Q: The target is a DUF3891 domain-containing protein from Bacteroidota: MIVNYNGVGWQIITQRAHGLLAGQVCARWKLSNQPAHWVETLTATAEHDDIYNEFERDPLIDENGAPINFKATRFDLDATSRLMDMALTKSRFVALLLSRHIAFTHGEDPLARSFLSSLKKQEKKWMKEAGVSASEADSAYQLLEFCDAFSLLICQGQIPPENRHIEISSGPDGVAYSLSEIQKTIVVKPWPFDADEFTVRYETRTIKQLKFKNNEAFRAALKAAPIALTEIRIAEKA

The starting minibinder is: SFRRWRRRRRRLNKLNSKYDEALSKYVAAVDDSDDDDDDDDVEEKMKALQEELDELKEEWYAVLEEPDDE

Co-folded model of the target and the binder:
């Protein structure tokens, strides 16, 4: 889960809600620049975190009784293996994208080394079975990564106001994108989407209690928390 | 540019971890607070936390705004 403190309590966004937000950004990508495997690219983008479920058995609180932000999680072989199994039930191309995502996220973690080596061997087979090149998979993954990064900046409230901007240099084709918030609108330069503007939506929860005894207590509070539907306008011009 | 983005992302992740640690330490200290603590003591702790979080957020934006090494 993505965890913010908003002065009132914990603002929580589930990993799957973040994934759907990334999918909404991806869905607006300019038609002429969309990867050929479009539905699979959208699916991988929206579902790249679907192994996480805060309502089931995920660890939710730390030793201090505070909710664990997603960045505090480490490489988990069992969860990552299940994510790849889920991808493989969909297609070879979805598996290629999620394999690249795991390598991007955990490539520097010694605990992931053996698993990543195994994935690289399997990618060669999957590319052959799917009739796709490494270049096609790389291009689609770069779009996934851009949308993932964009969604995380939104969810964490880390897009700066009018006097600042954030550059994302990992966009498709290596384009550096500039993001700013102007008058409650995210302005993106250069503009990579079809429409001149669009709205994205995601669910948030606020939990006023700061400290929790155990995961079950936090999970119960998370399930009981009122939903706020947050809407964000994204435009070429404010 | 992809390798530069990965290095930048690691630095951003370190700052995120410091931010989360500051919040968690504050949560731990909330139980150490007496229920009879006055509002001024709670206000001072919250103000100190907010200042630390603001400094980390400024460092975060500074990392993202760094030009490429070209």
């Amino acid at each position: 889960m993505i965890v913010n403190y908003n002065g009132v309590g914990w603002q929580i966004i589930t990993q799957r809600a973040h994934g759907l937000l990334a999918g909404q950004v991806c869905a607006r990508w300019k038609l002429s620049n969309q990867p050929a495997h479009w539905v699979e690219t959208l699916t991988a983008t929206a579902e790249h975190d679907d192994i996480y479920n805060e309502f089931e058995r995920d660890p939710l609180i730390d030793e201090n009784g505070a909710p664990i932000n997603f960045k505090a999680t480490r490489f988990d072989l069992d969860a990552t293996s299940r994510l790849m199994d889920m991808a493989l039930t969909k297609s070879r191309f979805v598996a290629l994208l999620l394999s690249r995502h795991i390598a991007f996220t955990h490539g520097e973690d010694p605990l992931a080394r053996s698993f990543l080596s195994s994935l690289k061997k399997q990618e060669k087979k999957w590319m052959k079975e799917a009739g796709v090149s490494a270049s096609e998979a790389d291009s689609a993954y770069q779009l996934l990564e851009f949308c993932d990064a964009f969604s995380l900046l939104i969810c964490q409230g880390q897009i700066p106001p009018e006097n600042r901007h954030i550059e994302i240099s990992s966009g498709p084709d290596g384009v550096a994108y500039s993001l700013s918030e102007i008058q409650k609108t995210i302005v993106v330069k250069p503009w990579p989407f079809d429409a001149d503007e669009f709205t994205v939506r995601y669910e948030t929860r606020t939990i006023k209690q700061l400290k929790f005894k155990n995961n079950e207590a936090f999970r119960a509070a998370l399930k009981a928390a009122p939903i706020a539907l947050t809407e964000i306008r994204i435009a070429e011009k404010a | 540019s992809f390798r530069r983005w990965r290095r930048r992302r690691r630095r951003l992740n370190k700052l995120n971890s410091k931010y989360d640690e500051a919040l968690s330490k504050y949560v731990a200290a909330v139980d150490d607070s007496d229920d009879d603590d006055d509002d001024d003591d709670v206000e001072e702790k919250m103000k100190a936390l907010q200042e630390e979080l603001d400094e980390l957020k400024e460092e975060w934006y500074a990392v993202l705004e760094e030009p490429d090494d070209e």

A: All structures and binding outcomes here come from computed predictions, not measurements.

Q: What verdict would you give Ser1Ile+Leu23Arg for binding the target?

A: Unfavourable; predicted binding goes down, so the start remains the working design. Binder Ser1 has no stable contact, while Leu23, in helix 1, rests against target Tyr5 and Trp10. The mutant cannot be placed reliably. A charge may suit that aromatic patch poorly, but the two mutations aren't separated.

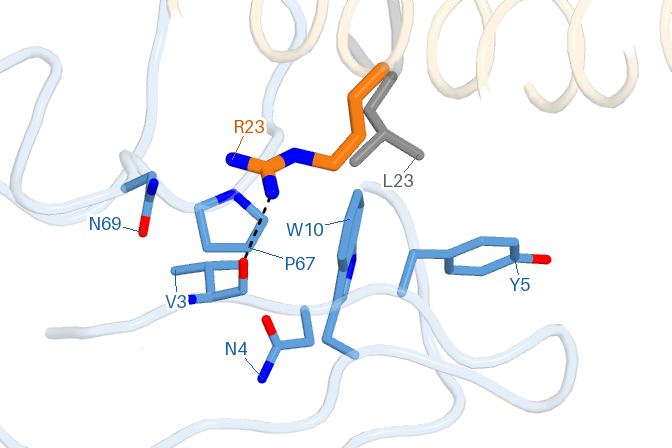
Leu23Arg near target Tyr5 and Trp10, with the old side chain gray, the new one orange and target residues blue. Throughout, dashed lines are the polar contacts of just the one model drawn; a bond that most other predictions lack is treated as absent in the text.

Q: Is binding gained or reduced with Arg6Gln+Asn16Thr?

A: Gained, in the prediction, and this becomes the working design. In helix 1, binder position 6 gives up its salt bridge to target Glu108 but stays against Phe104. Thr16 settles against target Lys71, which asparagine only grazed. Binder Arg4 and Arg8 also gain salt bridges to target Glu167, which may outweigh the lost one.

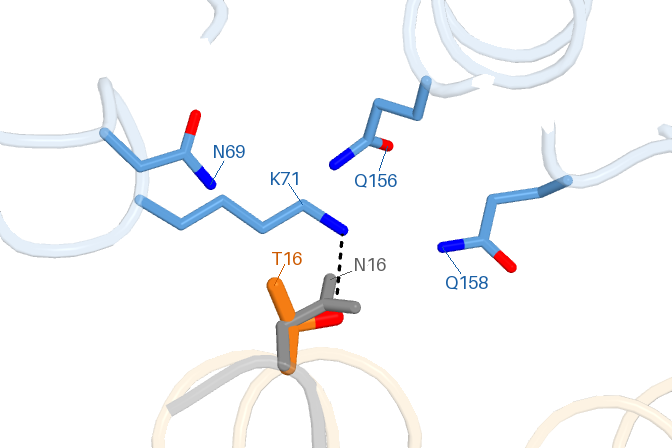
Asn16Thr beside target Asn69, Lys71, Gln156 and Gln158.

Q: Does Asp20Glu+Glu65Gln confer improved recognition of the target?

A: No, modelled recognition worsens sharply. Binder position 20 keeps its hydrogen bond to target Asn69. In helix 2, Gln65 still touches target Arg164 but cannot form glutamate's salt bridge. Losing that charge is a plausible cause, though the longer Glu20 may contribute.

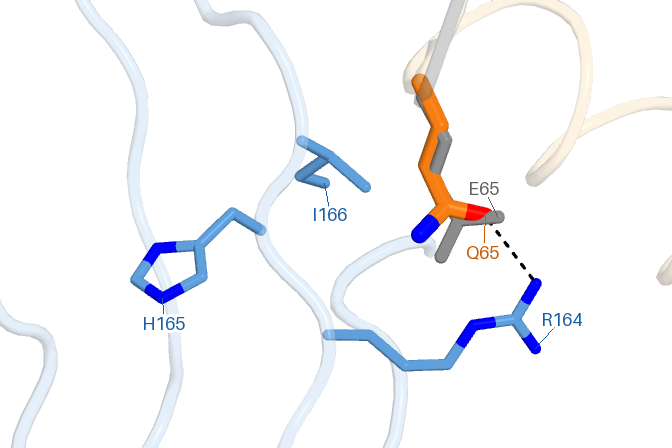
Glu65Gln with target Arg164, His165 and Ile166.

Q: Can I order Tyr61Arg+Glu65Asp without worrying about losing binding?

A: No, binding is expected to drop steeply. Binder Tyr61 lies against target Gln158, Pro160 and Arg164, whereas Arg61 finds no lasting partner. Asp65 preserves the salt bridge to target Arg164, yet the binder shifts and loses its bridges to target Glu167. The missing ring is the likelier culprit, although it isn't tested alone.

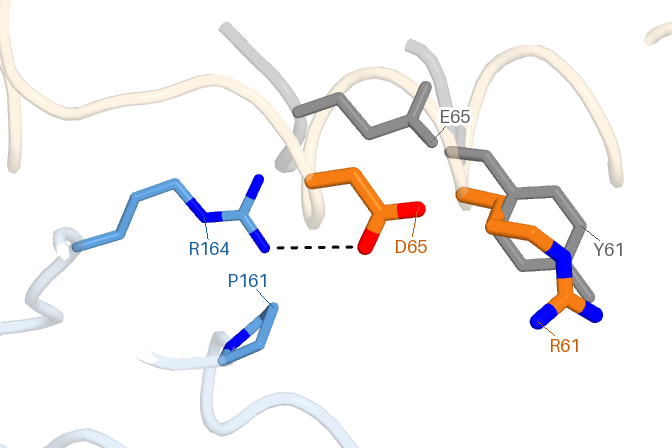
Tyr61Arg+Glu65Asp near target Pro161 and Arg164, with the old binder overlaid on the new pose.

Q: Is the Gln6Met+Arg8Ile variant a weaker or stronger partner for the target?

A: Weaker, the prediction suggests. Binder Gln6 touches target Phe104, and binder Arg8 pairs with target Glu167; neither hydrophobic replacement holds a contact. Binder Trp5 also loses its hydrogen bond to target Glu145. Polar side chains seem better suited to this partly acidic surface.

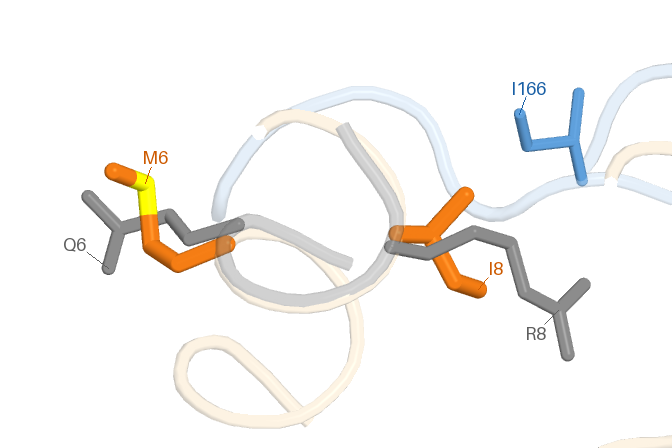
Gln6Met+Arg8Ile near target Ile166, with the old binder overlaid on the new pose.

Q: Does Trp5Arg+Asp20Ser make this a weaker binder of the target?

A: No, a stronger one by prediction, and both mutations join the working design. Binder Trp5 spreads across target Phe104, Glu145 and Glu167 through Ser169. Arg5 keeps the Phe104 contact, trades a hydrogen bond with Glu145 for a salt bridge, and hydrogen-bonds to target Ser170. Binder Ser20 only brushes target Asn69, losing aspartate's hydrogen bond. Better charge matching may explain the gain, but neither mutation can take sole credit.

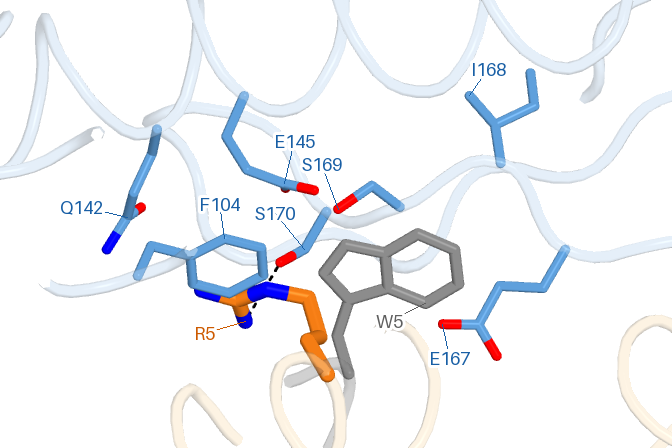
Trp5Arg among target Phe104, Glu145, Glu167 and Ser170.

Q: What is your verdict on Glu21Asp+Leu23Gln?

A: Very unfavourable; predicted binding falls a long way. Binder position 21, previously unengaged, gains a salt bridge to target Lys71. Gln23 hydrogen-bonds to the backbone of target Tyr5 but loses leucine's contact with Trp10. The new polar links apparently cannot replace hydrophobic packing.

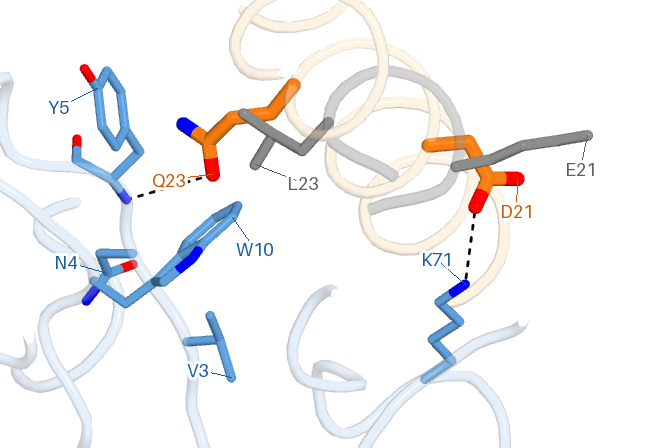
Glu21Asp+Leu23Gln with target Tyr5, Trp10 and Lys71.

Q: Is binding gained or reduced with Ser17Asp?

A: Greatly reduced, as modelled. In helix 1, Ser17 skims target Lys71 and Ala72, while aspartate presses against Lys71. An acid beside lysine looks harmless, so the local contacts don't explain this. Farther off, binder Arg4 and Arg5 lose their bridges to target Glu167 and Glu145, perhaps because the helix sits differently.

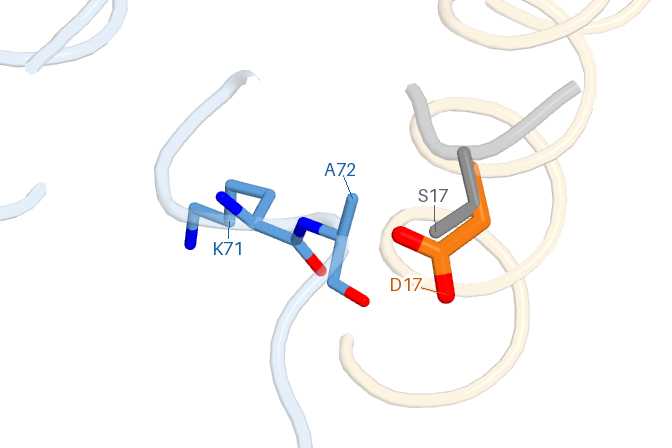
Ser17Asp beside target Lys71 and Ala72.

Q: Does Ser17Asp+Asp31His improve recognition of the target?

A: No, predicted recognition is far worse. Histidine removes the acid late in helix 1 that pairs with target Lys211. No trustworthy arrangement emerges, so the new contacts are unknown. Since Ser17Asp is damaging alone, the effect of Asp31His stays unclear.

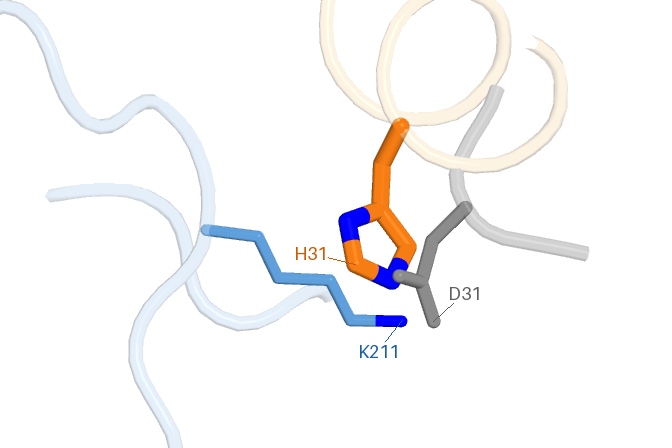
Asp31His beside target Lys211.

Q: Can I order Phe2Trp+Leu23Gln without risking binding?

A: No, expect a large drop in binding. At binder position 2, tryptophan keeps phenylalanine's contact with target Phe104 and also reaches Gln142 and Glu145. Gln23 bonds to the backbone of target Tyr5 and here still touches Trp10. Merely reaching those rings may not suffice when the side chain is polar.

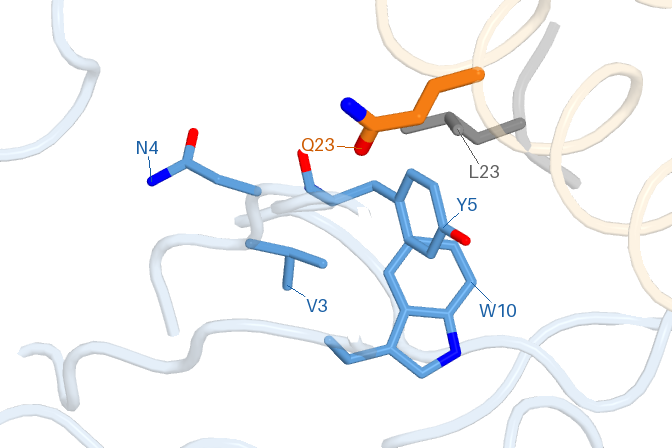
Leu23Gln with target Val3, Asn4, Tyr5 and Trp10.

Q: Is the Ala28Leu variant a weaker or stronger partner?

A: Apparently neither; predicted binding is about level, so Ala28 stays. This helix 1 position swaps contact with target Asn64 for Ala66. Binder Arg9 gains a bridge to target Glu145, while binder Ser24 loses hydrogen bonds to target Asp62 and Asn64. The gains and losses may cancel.

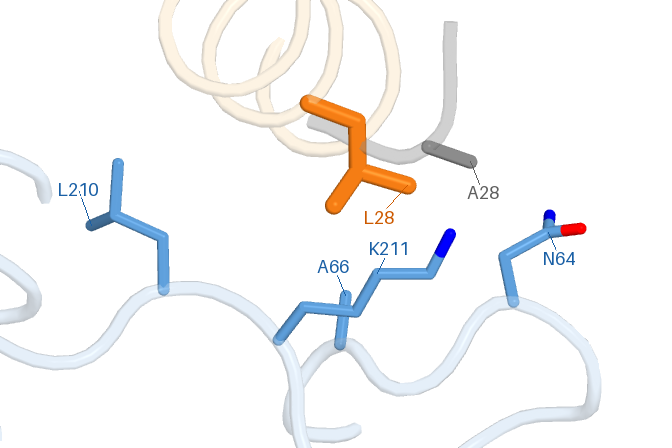
Ala28Leu near target Asn64, Ala66, Leu210 and Lys211, with the old binder overlaid on the new pose.

Q: Does Leu23Gln alone make this a weaker binder?

A: Yes, much weaker in the prediction. Glutamine again bonds to the backbone of target Tyr5, and it lets go of Trp10. This mutation alone could therefore account for both poor pairs containing it. The aromatic patch probably needs leucine's nonpolar surface more than a hydrogen bond.

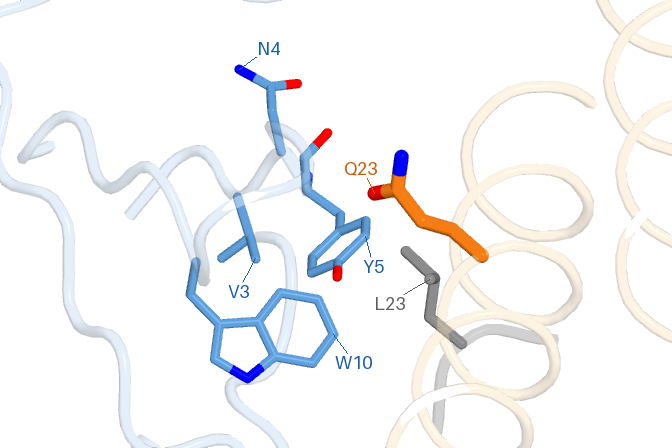
Leu23Gln beside target Val3, Asn4, Tyr5 and Trp10.

Q: How would you judge Phe2Trp+Ser17Asp for binding?

A: Unfavourable; computed binding goes down heavily. The binder shifts, position 2 leaves target Phe104 without finding another partner, and Asp17, like serine, hardly reaches target Lys71. Binder Arg5 also comes off target Phe104. This fits the harm from Ser17Asp alone and leaves Phe2Trp unresolved.

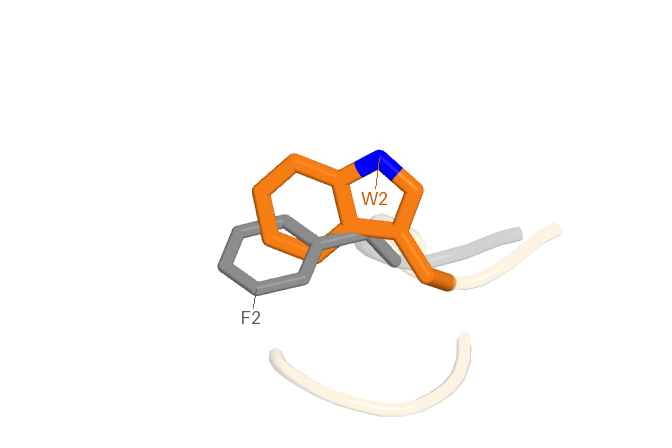
Phe2Trp with the old binder overlaid on the new pose and no target residue near enough to draw.

Q: Is binding gained or reduced with Trp60Ile?

A: Gained, according to the prediction, and it enters the working design. In helix 2, isoleucine leans on target Gln158 as tryptophan did. Binder Thr16 now hydrogen-bonds to that glutamine, and binder Ser20 and Leu23 gain contact with target Asn69 and Asn4. The smaller side chain may let helix 1 settle better, although binder Ser24 loses its hydrogen bonds and Arg9 its bridge to target Asp148.

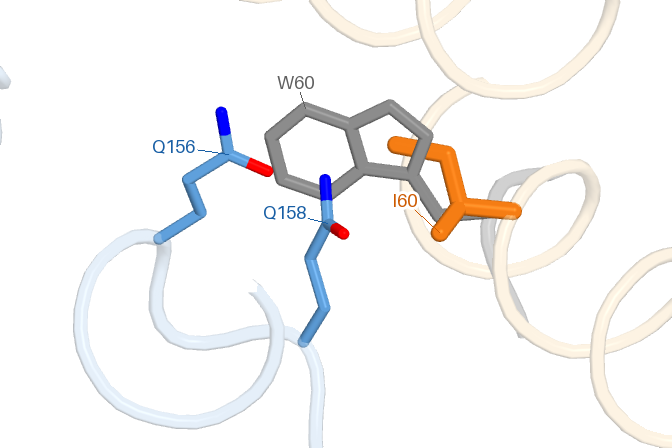
Trp60Ile beside target Gln156 and Gln158.

Q: Does Asp32Glu confer improved recognition?

A: No; predicted recognition is essentially unaffected, and Asp32 stays. Late in helix 1, the aspartate pairs with target Lys211, whereas glutamate makes no persistent contact. Binder Asp31 loses its bridge to that lysine too, suggesting these charge pairs contribute little.

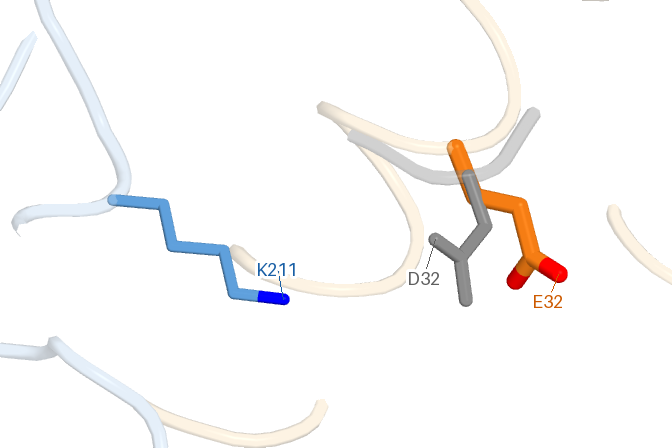
Asp32Glu near target Lys211.

Q: Which design is best overall?

A: The one carrying Trp5Arg+Arg6Gln+Asn16Thr+Asp20Ser+Trp60Ile, predicted to bind far better than the start: SFRRRQRRRRRLNKLTSKYSEALSKYVAAVDDSDDDDDDDDVEEKMKALQEELDELKEEIYAVLEEPDDE

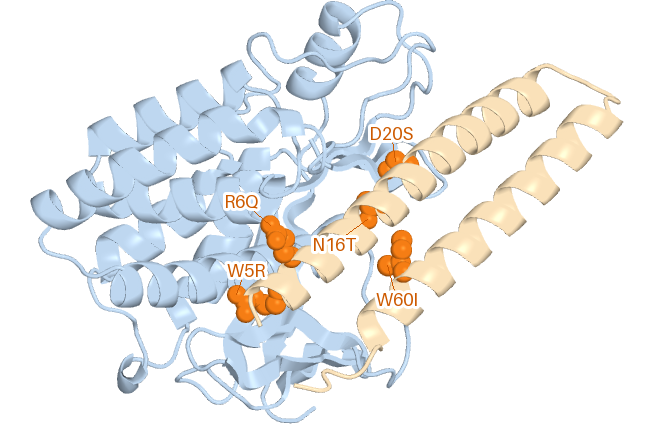
The final complex, with the target pale blue, the binder pale orange and mutated side chains as orange spheres.

Q: What does this target want from a binder?

A: The predictions favour arginines early in helix 1, with Arg4 and Arg8 facing target Glu167 and Arg5 facing target Glu145, while binder Phe2 and Gln6 cover target Phe104. Midway along, they favour small, neutral, polar residues: Thr16 and Ser20 hydrogen-bond to target Gln158 and Asn69, though each arrives with a companion mutation. Beyond them, hydrophobic Leu23 and Val27 on the binder meet target Tyr5 and Trp10.

In helix 2, they favour isoleucine over tryptophan at position 60, aromatic Tyr61 against target Pro160 and its neighbours, Leu64 against target Leu153 and Ile166, and an acid at position 65 facing target Arg164.

The clearest things to avoid are glutamine at binder position 23 and aspartate at 17, each very costly to predicted binding on its own. Removing the binder's Tyr61 ring or its charges at positions 8 and 65 also looks risky, though that evidence comes only from paired mutations.